The target is a DinB family protein from Verrucomicrobiota. Its binding site is a largely nonpolar stretch of helix, flanked by loops.

Target sequence: MIAHSVRDNLAAIEQGLDLLTDISPAHYVQRAPLCFNSTAGGHLRHVIEHYLSFLQGLQTGEVDYEARSRDPLIESDPDYAAGQLEIIKRRLAAFAEANADRPLRVRVETAPSGAVAPWSASTALRELEFLLSHTVHHYALVAVVCRLAGQAVPPDFGMAPSTLRYLKTQTAACAR

Starting design, a 72-residue minibinder: GISPEEFKEELEKLLKKAKKSSGEEAEKIFQEIFQLHEDAGENTEKSDIFSYYMQKFAENNEAFIEQLLSSQ

This is the structural model for those sequences.
């Protein structure tokens, strides 16, 4: 059922909003040489851009994660990035179950020759599972980048929502 | 790709190796650690393993991390 996938993506978005509320602007853009000079801002931009591409593609039937438009404010300004995540949260929360089976065409990579990558068949459910995995992947790196910068990050930040629910069950058992 | 179990074992091996190293050697090992995560791709089980072990490493090795950062 797509409702579980929407719920998990919203939970991951909430993790991002909490981080963006707490992170200093200086730490948000601090390069991490040990992590290929990436920044928390760069990783958040990748997450936000993928959600925006998905939501736009729901309207057209074509999701192009290779979209060329960039908003540099997402990468440089944590308050602006939080505003984008709030918009994404509202649009995803309004996602109608009737759209769950709508066929989509998806493009995720550019061919090495510079030619446009071929389209692949997908569904909204399939893409929400991809978006969750993609977000968790980047959050794992954000947590490290932030800790290297000296930015406090919750110990469980970036864990998949299903894993966090499982861990809460174990923590409650241990607390007895 | 490798299994989540193999990913965990390789990550543990690299972290133990990094703890025994310093300077440029440690930096190269950390780049290997991040490459291991990149090679895993969009796999939530591997990403969770990565987040857990990196967080525990940071908690238990603050002095090592601080020294490594000061060499940048």
């Amino acid at each position: 059922m797509i409702a579980h996938s929407v719920r998990d993506n919203l939970a991951a978005i909430e993790q991002g909003l909490d981080l963006l509320t707490d992170i200093s602007p200086a730490h948000y853009v601090q390069r991490a040489p040990l992590c290929f000079n990436s920044t928390a801002g760069g990783h958040l931009r990748h997450v936000i851009e993928h959600y925006l591409s998905f939501l736009q593609g729901l309207q057209t039937g074509e999701v192009d994660y290779e979209a060329r438009s960039r908003d540099p404010l997402i990468e440089s300004d944590p308050d602006y990035a939080a505003g984008q995540l709030e918009i994404i949260k509202r649009r995803l929360a309004a996602f109608a179950e009737a759209n769950a089976d709508r066929p989509l065409r998806v493009r995720v990579e550019t061919a090495p020759s510079g030619a446009v990558a071929p389209w692949s068949a997908s569904t909204a459910l399939r893409e929400l599972e991809f978006l969750l995995s993609h977000t968790v992947h980047h959050y794992a790196l954000v947590a490290v980048v932030c800790r290297l910068a000296g930015q406090a990050v919750p110990p469980d930040f970036g864990m998949a929502p299903s894993t966090l629910r499982y861990l809460k069950t174990q923590t409650a058992a241990c607390a007895r | 790709g490798i299994s989540p179990e193999e990913f965990k074992e390789e990550l543990e091996k690299l972290l133990k190796k990094a703890k025994k190293s310093s300077g440029e050697e440690a930096e190269k090992i950390f780049q290997e650690i991040f490459q291991l995560h990149e090679d895993a791709g969009e796999n939530t089980e591997k990403s969770d393993i990565f987040s857990y072990y990196m967080q525990k490493f940071a908690e238990n090795n603050e002095a090592f991390i601080e020294q490594l950062l000061s060499s940048q």

The site's helical core runs from target F130 to L148, with the P33 to F36 loop on one side and P155 to T163 on the other. All structures and binding effects here are computed estimates, and none has been measured.

## Design 1: F34->W

If the binder takes F34->W, predicted binding falls sharply. Binder F34, in helix 2, nestles among target L34, C35, F36, L141 and V144. With tryptophan, no reliable complex emerges, perhaps because the larger ring overfills this hydrophobic pocket.

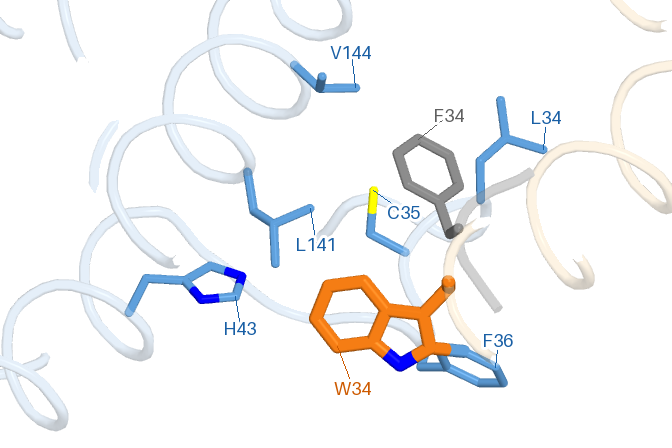
F34->W near target L34, F36, L141 and V144, with the old side chain gray, the new one orange and target residues blue. Dashes in these pictures mark polar contacts in a single prediction; the text counts only contacts that most of the models share.

## Design 2: T44->Q

T44->Q severely impairs modelled binding. Binder T44, in helix 3, rests against target S133 and V136, whereas the glutamine variant cannot be placed with confidence. A compact side chain may fit here more easily than a long polar one.

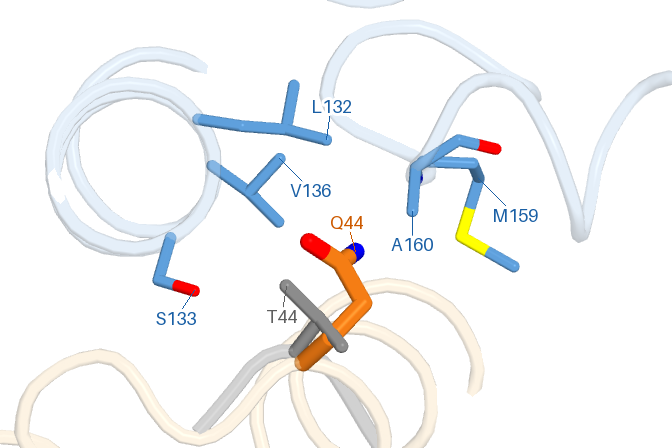
T44->Q overlaid on the earlier pose, near target S133 and V136.

## Design 3: E42->Y

The binder bearing E42->Y is predicted to fall far short of the starting design. Its loop residue E42 lies against target F130, S133 and H134. Tyrosine seems a reasonable partner for those rings, but the binding arrangement becomes uncertain, and the contacts do not explain why.

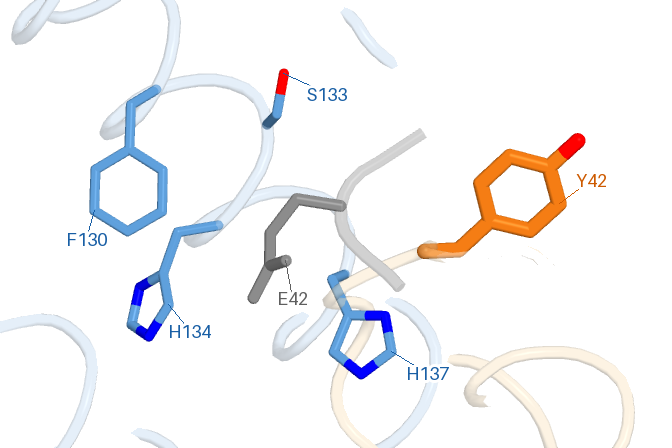
E42->Y overlaid on the earlier pose, near target F130, S133, H134 and H137.

## Design 4: S51->A

For predicted binding, S51->A is detrimental. In helix 3, binder S51 only grazes target A140 and M159. Alanine settles against A140, and binder F50 gains contact with target V144, so the added packing leaves the decline unexplained.

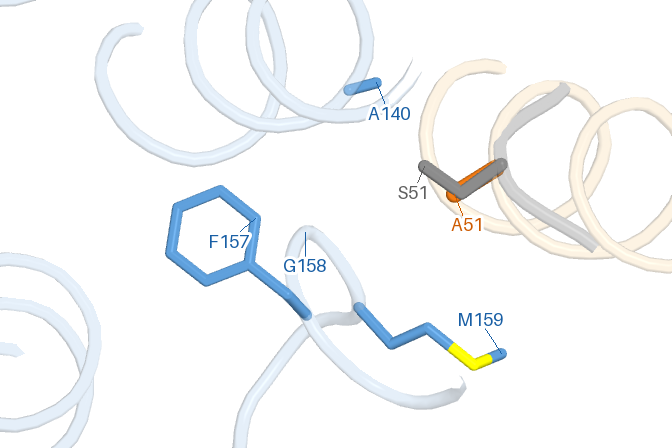
S51->A near target A140 and M159.

## Design 5: K8->E

With K8->E, binding is expected to go down. This helix 1 position makes no lasting target contact as either residue. The charge reversal might act indirectly, but the interface offers no explanation.

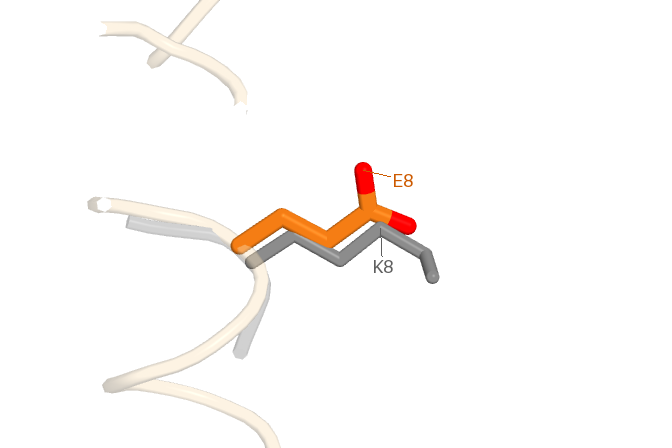
K8->E, with no target residue close enough to draw.

## Design 6: D48->L

D48->L greatly weakens predicted binding. Binder D48, in helix 3, touches target M159 and T163 and hydrogen-bonds to T163 and the backbone of A160. Leucine's side chain cannot form such bonds, which may be why no dependable pose remains.

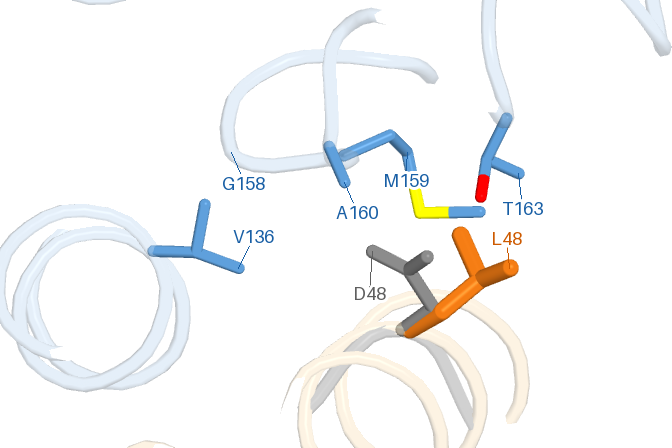
D48->L overlaid on the earlier pose, near target M159, A160 and T163.

## Design 7: F34->L and F50->K

The binder bearing F34->L and F50->K does far worse in the model than the starting design, and its placement is uncertain. Leucine may underfill the pocket around binder F34. Lysine puts a charge where binder F50, in helix 3, brushed nonpolar target A140, L141 and V144. Either could be responsible.

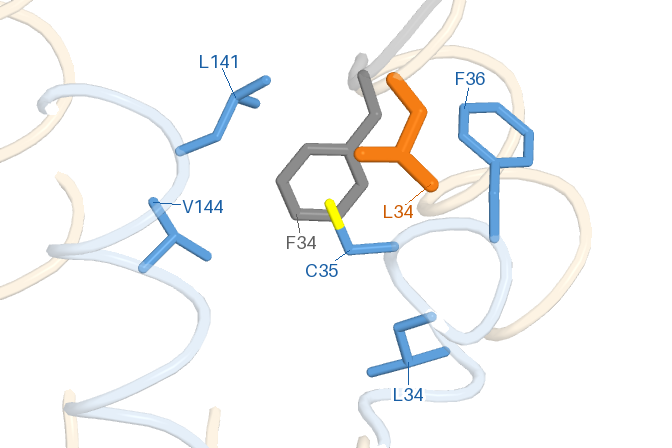
F34->L overlaid on the earlier pose, near target L34, F36, L141 and V144.

## Design 8: E42->L and E59->I

For modelled binding, E42->L with E59->I is strongly detrimental. Both replace acids with hydrophobic side chains, one beside target F130, S133 and H134, the other in helix 3, just reaching target P155. No credible complex results, and their effects cannot be separated.

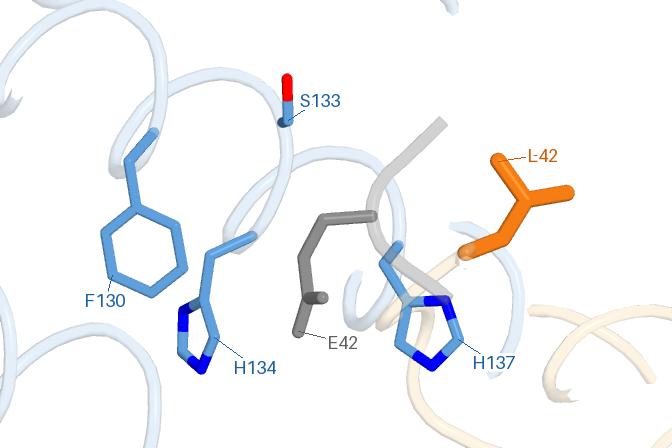
E42->L overlaid on the earlier pose, near target F130, S133 and H134.

## Design 9: E42->F and D48->T

If E42->F and D48->T are applied, predicted binding drops steeply, leaving no trustworthy pose. Phenylalanine brings a ring toward target F130 and H134, while uncharged threonine may be unable to reproduce aspartate's bonds to target A160 and T163. Neither mutation can be singled out.

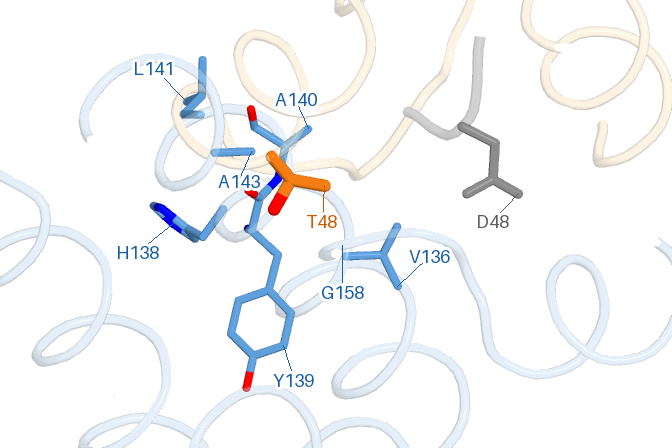
D48->T overlaid on the earlier pose, near target V136, A140 and G158.

## Design 10: A58->I

A58->I greatly improves predicted binding. Binder A58, in helix 3, scarcely reaches target R147. Isoleucine packs against both R147 and L148, probably filling space between the arginine's hydrocarbon stem and the leucine.

Elsewhere, binder F30 gains target L34, binder T44 gains target A160, and binder I65 replaces L69 against target L148. The mutation is carried forward in the best design so far.

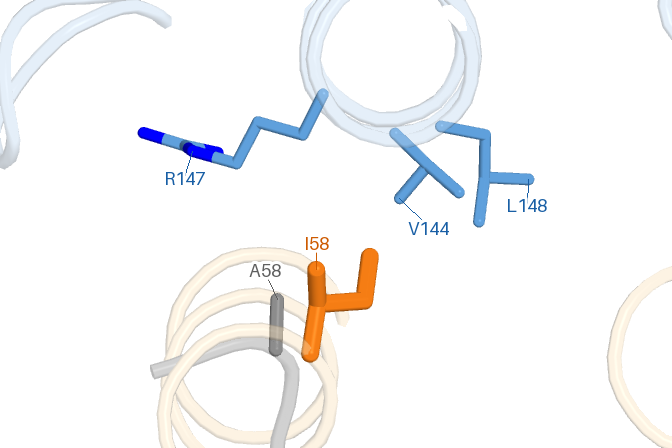
A58->I near target V144, R147 and L148.

## Design 11: S47->Y and F50->V

The binder bearing S47->Y and F50->V is expected to badly underperform the best design so far. In helix 3, position 47 trades target V136 for H137 and A140, while the shrunken position 50 loses target L141.

Binder Q31 and Q35 gain contacts with the target's P33 to F36 loop, but binder H37 loses its packing and hydrogen bonds with target H137. Tyrosine may displace H37, though the smaller valine could also contribute.

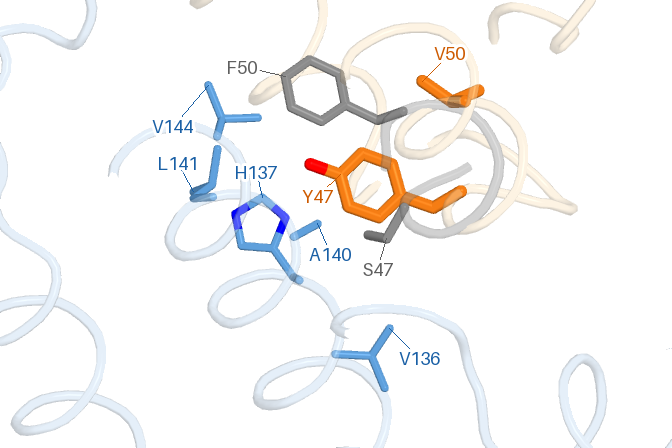
S47->Y and F50->V near target V136, H137, A140 and L141.

## Design 12: E42->Y and Q55->L

For predicted binding, E42->Y with Q55->L is beneficial. Binder Y42 keeps glutamate's partners, target F130, S133 and H134, and adds H137. In helix 3, binder L55 keeps target R147 and exchanges P155 for A143 and V144, a nonpolar patch suited to leucine. Binder S51 and Y52 gain target A140 and M159 respectively, although binder H37 loses its bond to target H137's backbone.

Both mutations are carried forward. E42->Y fared very poorly on the starting design, so its effect may depend on I58 or L55, or L55 may supply the whole gain.

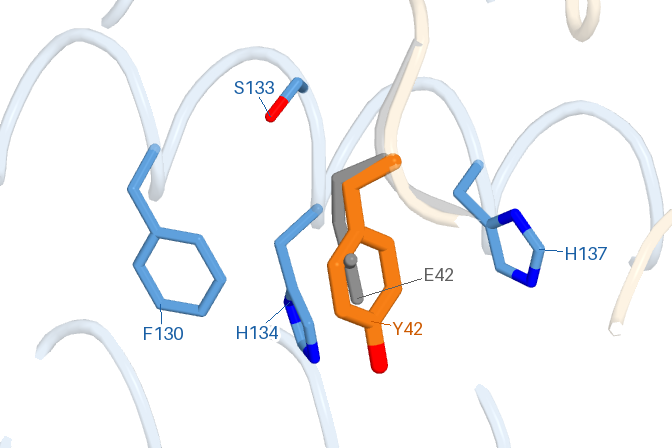
E42->Y near target F130, S133, H134 and H137.

## Design 13: Y52->R and Q72->E

With Y52->R and Q72->E, predicted binding stays about flat. In helix 3, arginine retains tyrosine's contact with target M159, plausibly through its long stem. The binder's last residue loosens against target P33, and binder L55 loses target V144. Neither mutation is kept.

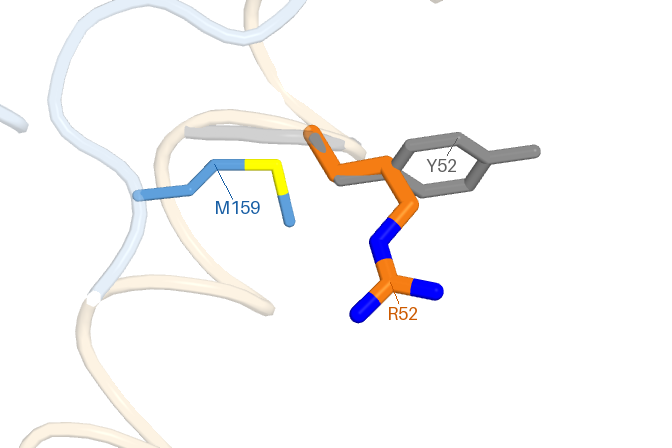
Y52->R beside target M159.

## Design 14: S51->A and Y52->F

S51->A with Y52->F hardly moves modelled binding. Binder position 51 still meets target A140, while F52, lacking tyrosine's hydroxyl, only skims target M159. The earlier cost of S51->A is not apparent here, perhaps because its surroundings differ. The best design so far stands.

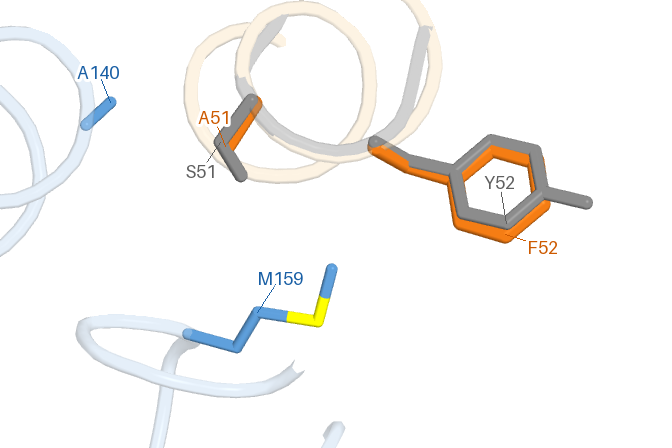
S51->A and Y52->F near target A140 and M159.

## Design 15: T44->Q

The binder bearing T44->Q is predicted to trail the best design so far by a wide margin. Threonine packed against target S133, V136 and A160, but glutamine only brushes S133 and S162, and the binder shifts.

Binder S47, D48 and L55 find new partners, while binder F34 loses target L34, C35 and V144. As in design 2, the longer side chain seems to fit poorly, here apparently disturbing even the distant pocket.

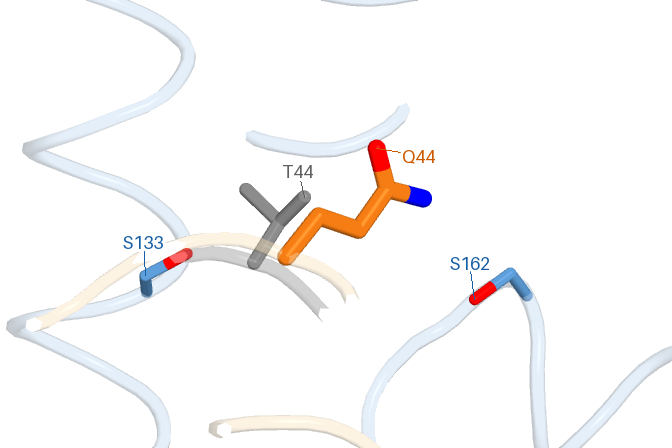
T44->Q near target S133 and S162, with the old binder overlaid on the new pose.

## What this target wants

The best overall is design 12, carrying E42->Y, Q55->L and A58->I. It has a confidently modelled interface and far better predicted binding than the start.

Final sequence: GISPEEFKEELEKLLKKAKKSSGEEAEKIFQEIFQLHEDAGYNTEKSDIFSYYMLKFIENNEAFIEQLLSSQ

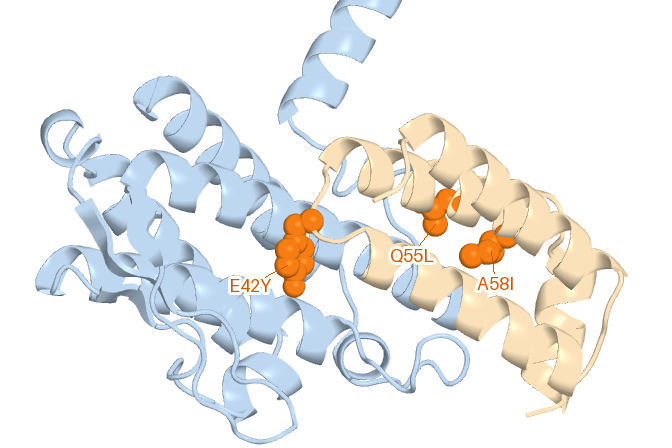
The final complex, with the target pale blue, the binder pale orange and side chains that differ from the start as orange spheres.

The predictions favor hydrophobic packing along the target helix. That means phenylalanine at binder position 34, in the pocket formed by target L34, C35, F36, L141 and V144, and isoleucine at 58, against target R147 and L148. Leucine at 55 and tyrosine at 42 are supported only as a pair, with I58 present.

They also favor keeping the polar anchors: binder D48 bonding to target A160 and T163, and binder H37, E38 and the G41 backbone bonding to target H137. Binder position 44 suits compact threonine, while 52 appears more tolerant.

Avoid tryptophan at binder position 34, glutamine at 44 and leucine at 48. Be wary of enlarging S47 or replacing F50, though these were tested only in combinations, and do not assume that a mutation away from the interface is harmless.